Student: Which surface does this 92-residue minibinder cover? The target is a SpoU-type tRNA/rRNA methyltransferase domain-containing protein from Weeksellaceae.

Target sequence: MQLEHHEIINLKHHKEISLILEHLQSPENVGLILRTAEAMGVQKVVILSDNFHQLSPRIKRTTRSTENNLNIIFVNSWEEALNHFEKSIHFYALEKTSKSVDYATFEYHFPCAIVCGNEKNGVSEKALEKCTDHLHINMYGKNTSLNVAIATGILLSKIVS

Starting binder: GLRAGDLDPAEQRLFLKALQLIFAMRRHGVTSFEELAEVMPPDSLPEFTREEFERGVELYARFFGLPPPPREQLREWAEEYVRAYEAARRRQ

Predicted starting complex, target first:
């Protein structure tokens, strides 16, 4: 089967994109994001957590070894997270805030790191202060919220396109 | 087209699987499922039933404003993907 002439497939990108997963609580969501990151060619995933320094069995049930193809770094503070990035990096929060802009029309700059927030509390104020921009996905239908793994996938698909 | 607020939770999951597949193909520069299966570990390949594949790809196309593939093409791609996926799992 050959997909090369179909509008759905658009070959290759060379953009330097990383993720920061800030205190995500659902193992399934972490696993889905990691699978998506691997598929999208994300360079680095920094997992910010107080409580663990490796992937749990519950997360690995979802990732099914895809984590082995990623550069995954565990940290327990924003200060430690920042040490894994060059000073020139653009931090973008995936979070609706008073200053957030539409992810679909934003002009992305690279290298960049996307901050994905806690399922209940979103991206923390400390993290928002570190981000140069805040990005939201407009919700026009009946559903008023979007699972963080799905939102991350939508955002990455725009960035790498 | 299809907007984020129009996807229910089950549709969100199928949409994400289609995203993973399509962008993995873009990243690896491959145009067939057999080629993809040669460059990715079998566990990295998204698992679909034929019906899930057809629905996920349709949701993807609608979300991004792309012309949806004809139903017959979706069925052919779904069959090819499931076969490539199963073959890759056997080699593991």
């Amino acid at each position: 089967m050959q997909l090369e002439h179909h509008e759905i497939i658009n070959l290759k990108h060379h953009k330097e994109i990383s993720l920061i997963l800030e205190h995500l609580q659902s193992p399934e969501n972490v696993g889905l994001i990691l699978r998506t990151a691997e598929a999208m060619g994300v360079q680095k995933v920094v997992i910010l957590s107080d409580n663990f320094h490796q992937l749990s069995p519950r997360i690995k049930r979802t990732t099914r070894s895809t984590e082995n193809n990623l550069n995954i770094i565990f940290v327990n503070s924003w200060e430690e997270a920042l040490n894994h990035f060059e000073k020139s990096i653009h931090f973008y929060a995936l979070e609706k805030t008073s200053k957030s802009v539409d992810y679909a029309t934003f002009e992305y700059h690279f290298p960049c790191a996307i901050v994905c927030g806690n399922e209940k509390n979103g991206v923390s104020e400390k993290a928002l202060e570190k981000c140069t921009d805040h990005l939201h996905i407009n919700m026009y239908g009946k559903n008023t919220s979007l699972n963080v793994a799905i939102a991350t996938g939508i955002l990455l698909s725009k960035i790498v396109s | 087209g299809l907007r984020a607020g129009d996807l229910d939770p089950a549709e969100q999951r199928l949409f994400l699987k289609a995203l993973q597949l399509i962008f993995a193909m873009r990243r690896h520069g491959v145009t067939s499922f057999e080629e993809l299966a040669e460059v990715m570990p079998p566990d990295s390949l998204p698992e679909f039933t034929r019906e899930e594949f057809e629905r996920g790809v349709e949701l993807y196309a609608r979300f991004f404003g792309l012309p949806p593939p004809p139903r017959e093409q979706l069925r052919e791609w779904a069959e090819e993907y499931v076969r490539a996926y199963e073959a890759a799992r056997r080699r593991q």

Tutor: It covers a largely hydrophobic patch of helices, bordered by charged residues and loops. The binder's first helix lies across target L32, M40, I150 and I154, while its opening loop follows the target loop from Y140 to N143. Another binder loop passes target R35 and R64. All structures and binding outcomes here are computer predictions, not measurements.

Student: With the starting design as our reference, what does R3D+H28Y do? Binder R3 rests against target Y140, and binder H28 has no stable contact.

Tutor: This mutant is a better predicted binder and becomes the reference. Binder D3 touches target M139 and Y140 and hydrogen-bonds to the backbone of Y140 and G141, while binder Y28 only grazes target E38. A short carboxylate plausibly suits the loop's backbone NH groups, but the mutations come together, so neither can take sole credit.

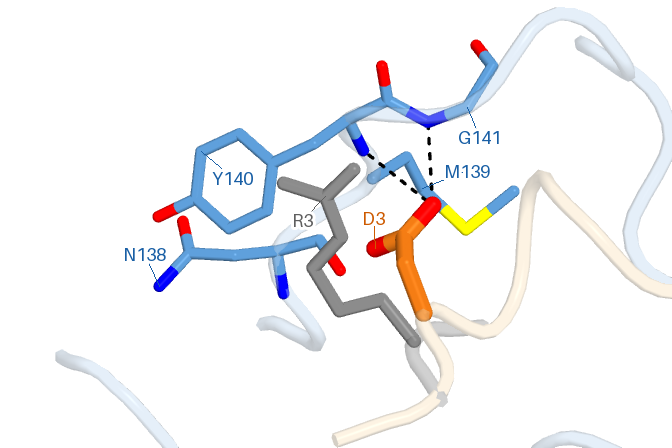
R3D beside target N138 to G141, with the old side chain gray, the new one orange and target residues blue. Only one of the repeated predictions is pictured each time, with dashes for its possible hydrogen bonds; a bond that most other predictions lack is treated as absent in the text.

Student: What about D3L+D6E? Binder D3 has those backbone bonds, and D6 lightly brushes target G141, K142 and N143.

Tutor: Predicted affinity decreases sharply, so the reference stays. The mutant cannot be placed reliably on the target. Leucine's side chain cannot accept hydrogen bonds, which may be the trouble, though D6E could also contribute.

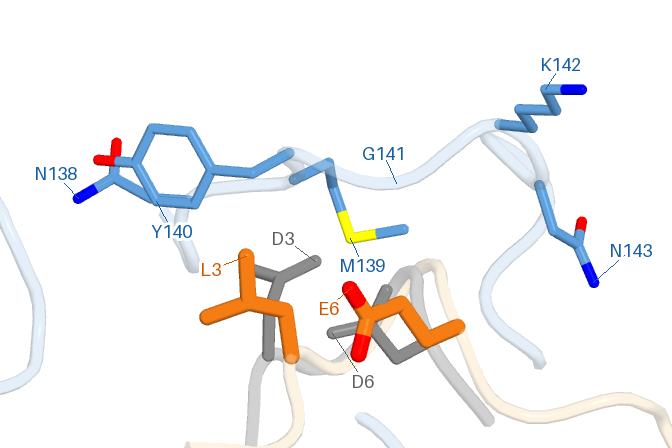
D3L+D6E with the target stretch from N138 to N143.

Student: Binder S44, in a loop, makes a backbone hydrogen bond to target R35. How does S44L fare?

Tutor: The modelled interaction gets stronger, and S44L is carried forward. Leucine lies against target E38, S65 and T66. Elsewhere, binder Y28 gains a hydrogen bond to target E38, and binder L16 and L19 reach target A149 and S157, respectively. Binder D43, L45 and E47 lose their contacts with target R64, including a salt bridge. Even polar residues offer carbon surfaces, and covering these may outweigh the losses.

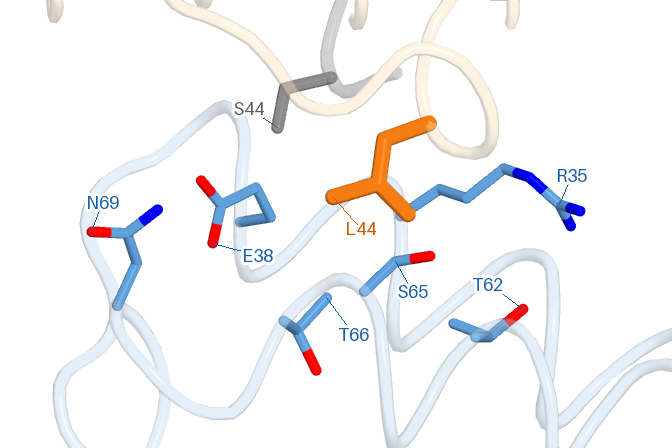
S44L among target R35, E38, S65 and T66.

Student: And L7N? Binder L7 hydrogen-bonds through its backbone to target N143.

Tutor: That is a far poorer predicted binder, and L7 stays. No dependable bound arrangement emerges. Asparagine has the same backbone groups, so the contact alone doesn't explain this. Perhaps leucine helps hold the opening loop in shape.

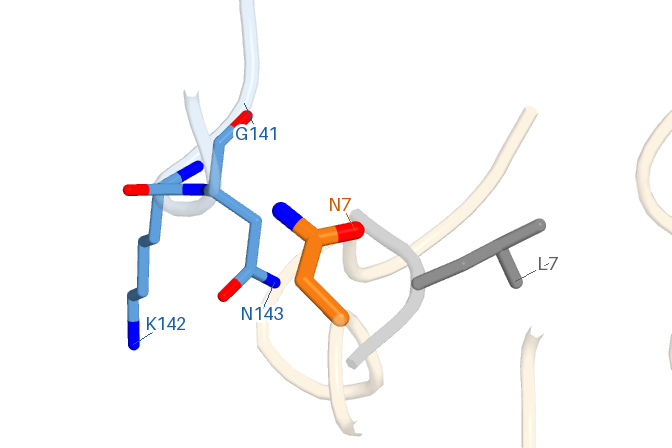
L7N overlaid on the earlier design's pose, near target G141, K142 and N143.

Student: D3E keeps the charge where binder D3 touches target Y140 and bonds to the Y140 and G141 backbone. What happens?

Tutor: Predicted affinity decreases, so the reference keeps D3. Glutamate still touches target Y140 but loses the hydrogen bonds, and binder A4 loses contact with target M139. The extra methylene probably puts the carboxylate out of position, suggesting that reach matters as well as charge.

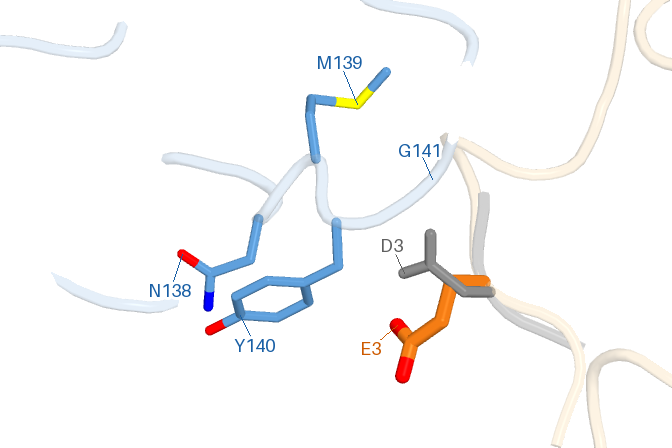
D3E alongside target M139, Y140 and G141.

Student: In the binder's first helix, F15 sits against target I154. What comes of F15M?

Tutor: The modelled interaction gets much weaker, and F15 is retained. The mutant's placement is too uncertain to describe contacts. Methionine is also hydrophobic, so the likely need is for the shape and rigidity of the ring.

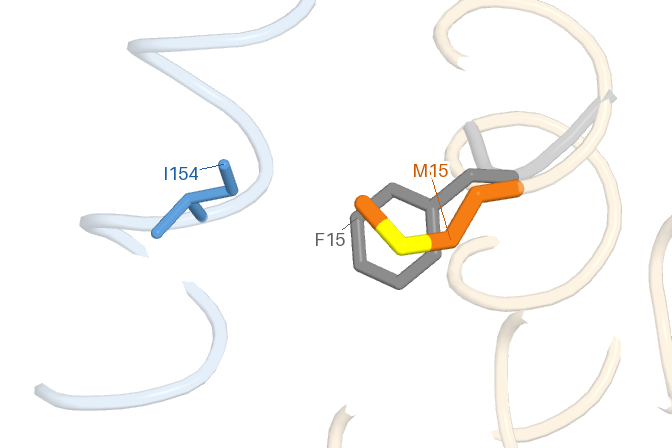
F15M superimposed on the earlier design's pose, with target I154.

Student: The binder's own M40, in a loop, has no consistent partner on the target. How about M40R?

Tutor: Predicted affinity increases, making this the new reference. Binder R40 forms a salt bridge with target E38. Binder Y28 now also lies against E38 and hydrogen-bonds to target N69, and binder F64 meets target S157, although binder A4 parts from target M139. The long, positive side chain seems to let an idle position reach an acidic neighbour.

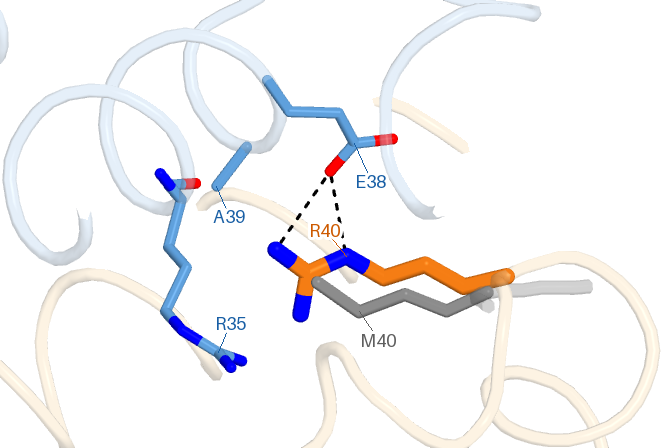
Binder M40R with target R35, E38 and A39.

Student: Binder S32 has no lasting target contact either. What does S32T do?

Tutor: Predicted affinity is essentially unchanged, and the reference stands. Threonine finds no steady partner, which probably explains the indifference. A hydrogen bond appears between binder Q12 and the backbone of target S145, without evident benefit.

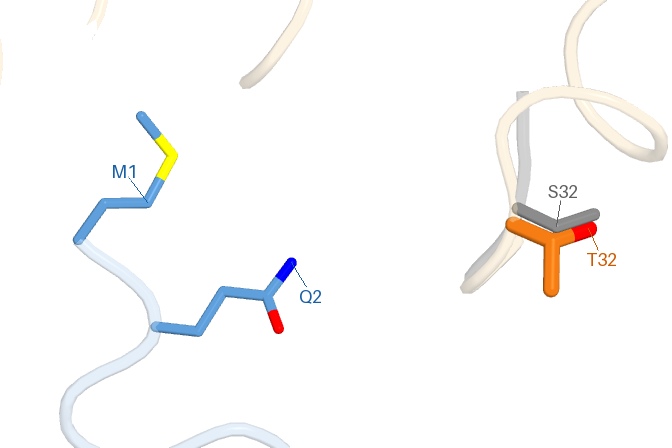
S32T near target M1 and Q2.

Student: In the binder's fourth helix, W77 leans on target M1 and L3. What about W77F?

Tutor: It is about as good a predicted binder, and is not adopted. The smaller ring keeps target M1 but gives up L3, suggesting that this particular contact adds little.

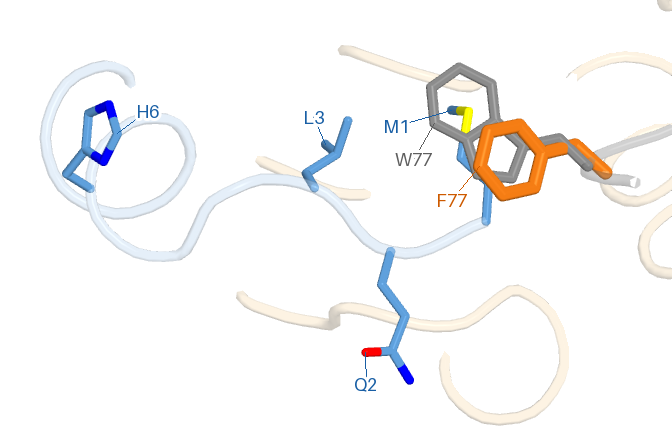
W77F with target M1, Q2, L3 and H6.

Student: And W77N, replacing that same ring against target M1 and L3 with a small polar group?

Tutor: The modelled interaction holds about level, so W77 remains. Asparagine still touches target M1, and binder D43 picks up target R61. Taken together, the substitutions suggest that position 77 needs neither bulk nor an aromatic ring.

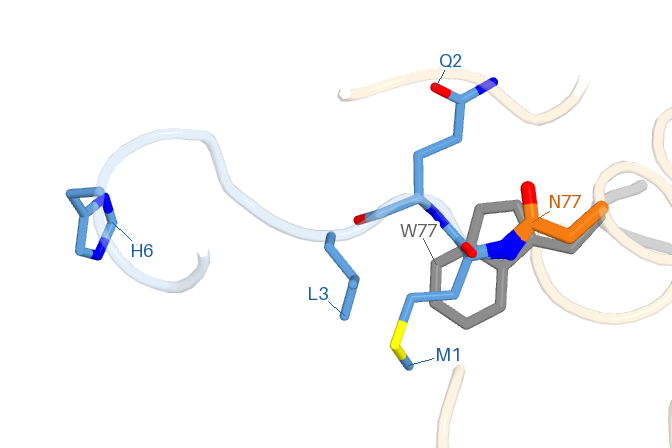
W77N beside target M1, Q2, L3 and H6.

Student: The backbone of binder G5 hydrogen-bonds with target K142 and N143. How does G5P turn out?

Tutor: Predicted affinity decreases steeply, and glycine is kept. Proline merely skims target M139 and Y140. The bonds at position 5 vanish, as do those from binder D3 and L7 to the same target loop. Gains elsewhere, such as binder F15 against target I150, don't compensate. Proline lacks a backbone NH and restricts the chain's angles, so it probably prevents the loops from pairing.

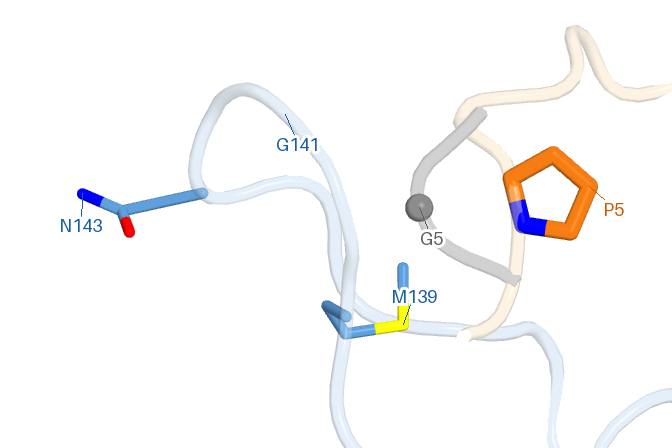
G5P with target M139, G141 and N143.

Student: Binder R26, in the first helix, lies along target I8 and I9. What does R26W give?

Tutor: A much poorer predicted binder, which is set aside. Tryptophan touches target I8 and N10, binder M25 and T31 gain contacts with target M1, and binder L16 reaches target T36. However, binder A24 leaves target A39, and binder Y28 loses its packing against target E38 and its bond to N69. The broad ring may shift how the helix sits.

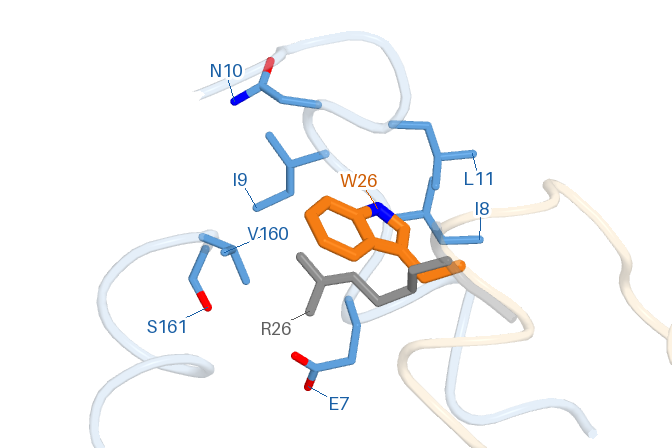
R26W among target E7 to L11, V160 and S161.

Student: Back in the opening loop, binder A4 touches target L146. What is the effect of A4P?

Tutor: The modelled interaction gets stronger, and A4P joins the reference. Proline keeps target L146 and adds I154, while binder M25 gains target M1. Its ring probably fills more of this hydrophobic spot and may steady the loop. Unlike G5, the alanine it replaces makes no backbone hydrogen bond to the target.

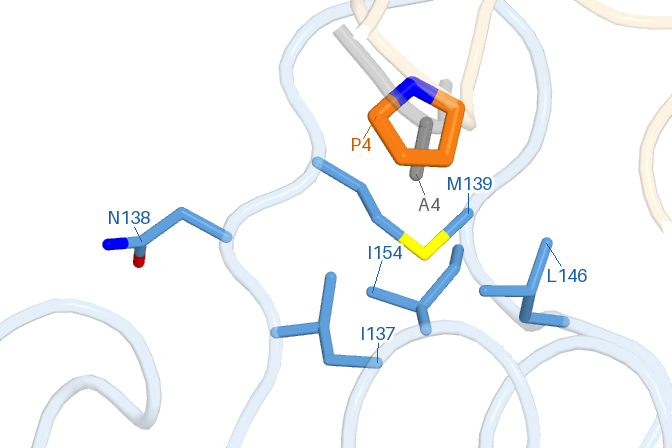
A4P beside target M139, L146 and I154.

Student: Binder L44 now nestles among target R35, E38, S65 and T66. What happens with L44K?

Tutor: This mutant is a poorer predicted binder, so leucine stays. Lysine touches only target E38, with no salt bridge. Despite some new contacts elsewhere, hydrogen bonds go missing from binder Y28 to target E38 and from binder Q20 to the target L32 backbone. Branched, nonpolar leucine seems to fit here better than either serine or lysine.

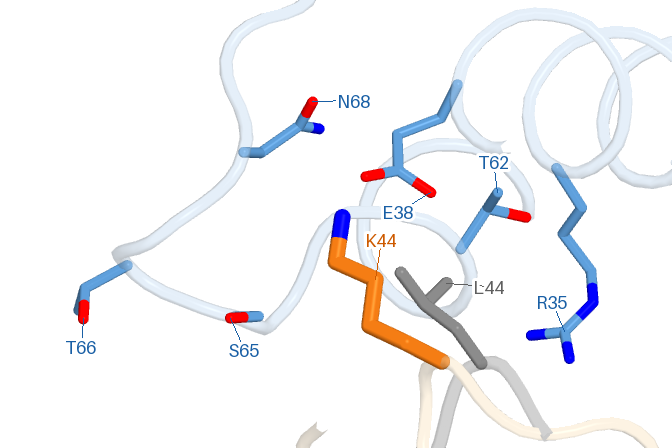
L44K with target R35, E38, S65 and T66.

Student: What about F23A? Binder F23, in the first helix, covers target M40, S157 and V160.

Tutor: The modelled interaction gets weaker, and the reference keeps F23. Alanine reaches only target M40, and nearby binder Q20, A24 and M25 lose contacts too. Binder R89 also comes close to the similarly charged target R64. Removing the ring probably leaves a mostly hydrophobic patch underfilled.

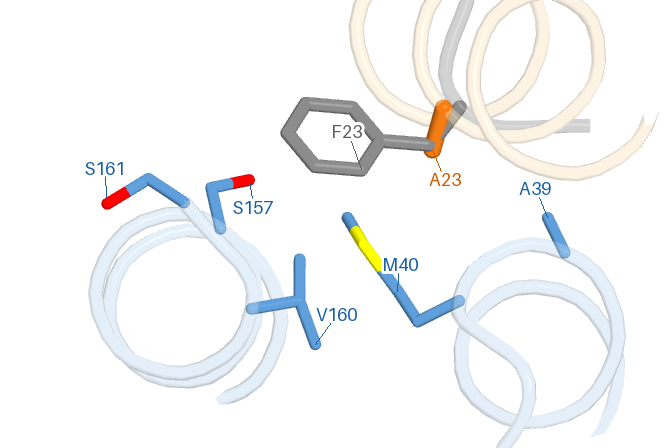
F23A facing target M40, S157 and V160.

Student: Binder S32 just grazes target M1 in the current reference. How does S32Y compare?

Tutor: Predicted affinity hardly moves, so S32 remains. Tyrosine settles against target M1 while binder M25 loses its contact there, which may amount to an even trade.

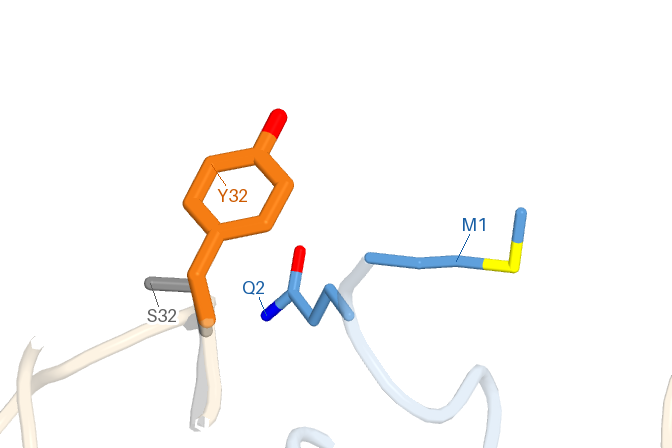
S32Y next to target M1 and Q2.

Student: Which design comes out best overall?

Tutor: The one carrying R3D+A4P+H28Y+M40R+S44L. It is a far better predicted binder than the start, and its interface is modelled with confidence.

Final binder: GLDPGDLDPAEQRLFLKALQLIFAMRRYGVTSFEELAEVRPPDLLPEFTREEFERGVELYARFFGLPPPPREQLREWAEEYVRAYEAARRRQ

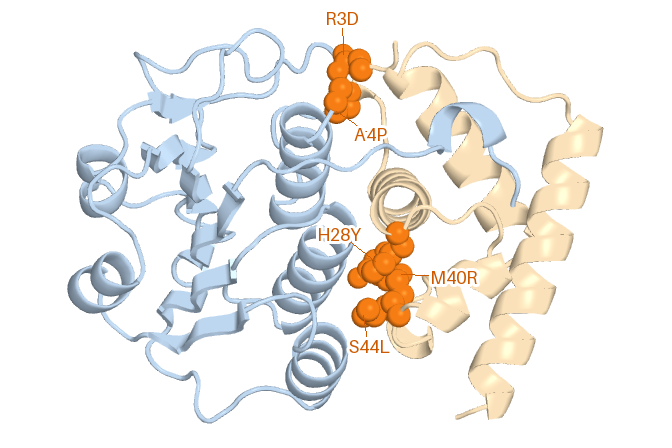
The whole final complex, with the target pale blue, the binder pale orange and side chains that differ from the start as orange spheres.

Student: So what does this target want from a binder?

Tutor: The predictions favor a helix with a hydrophobic face, with rings at binder F15 and F23 covering target I154, M40 and V160. Binder L16 and L19 extend that face, and binder R13, Q20 and R27 add polar contacts, though no mutant tests these.

They also favor an opening loop that pairs with target Y140 to N143. On the binder, that means a short acid at position 3, proline at 4, glycine at 5 and leucine at 7. Around target E38, they favor a positive side chain at binder position 40 and leucine at 44. Binder Y28 adds hydrogen bonds there, though its separate contribution is unknown.

Binder positions 32 and 77 tolerate the substitutions tried, with little change in predicted affinity. The changes to avoid are lengthening the acid at 3, proline at 5, asparagine at 7, tryptophan in place of R26, lysine at 44, and removing the ring at 15 or 23.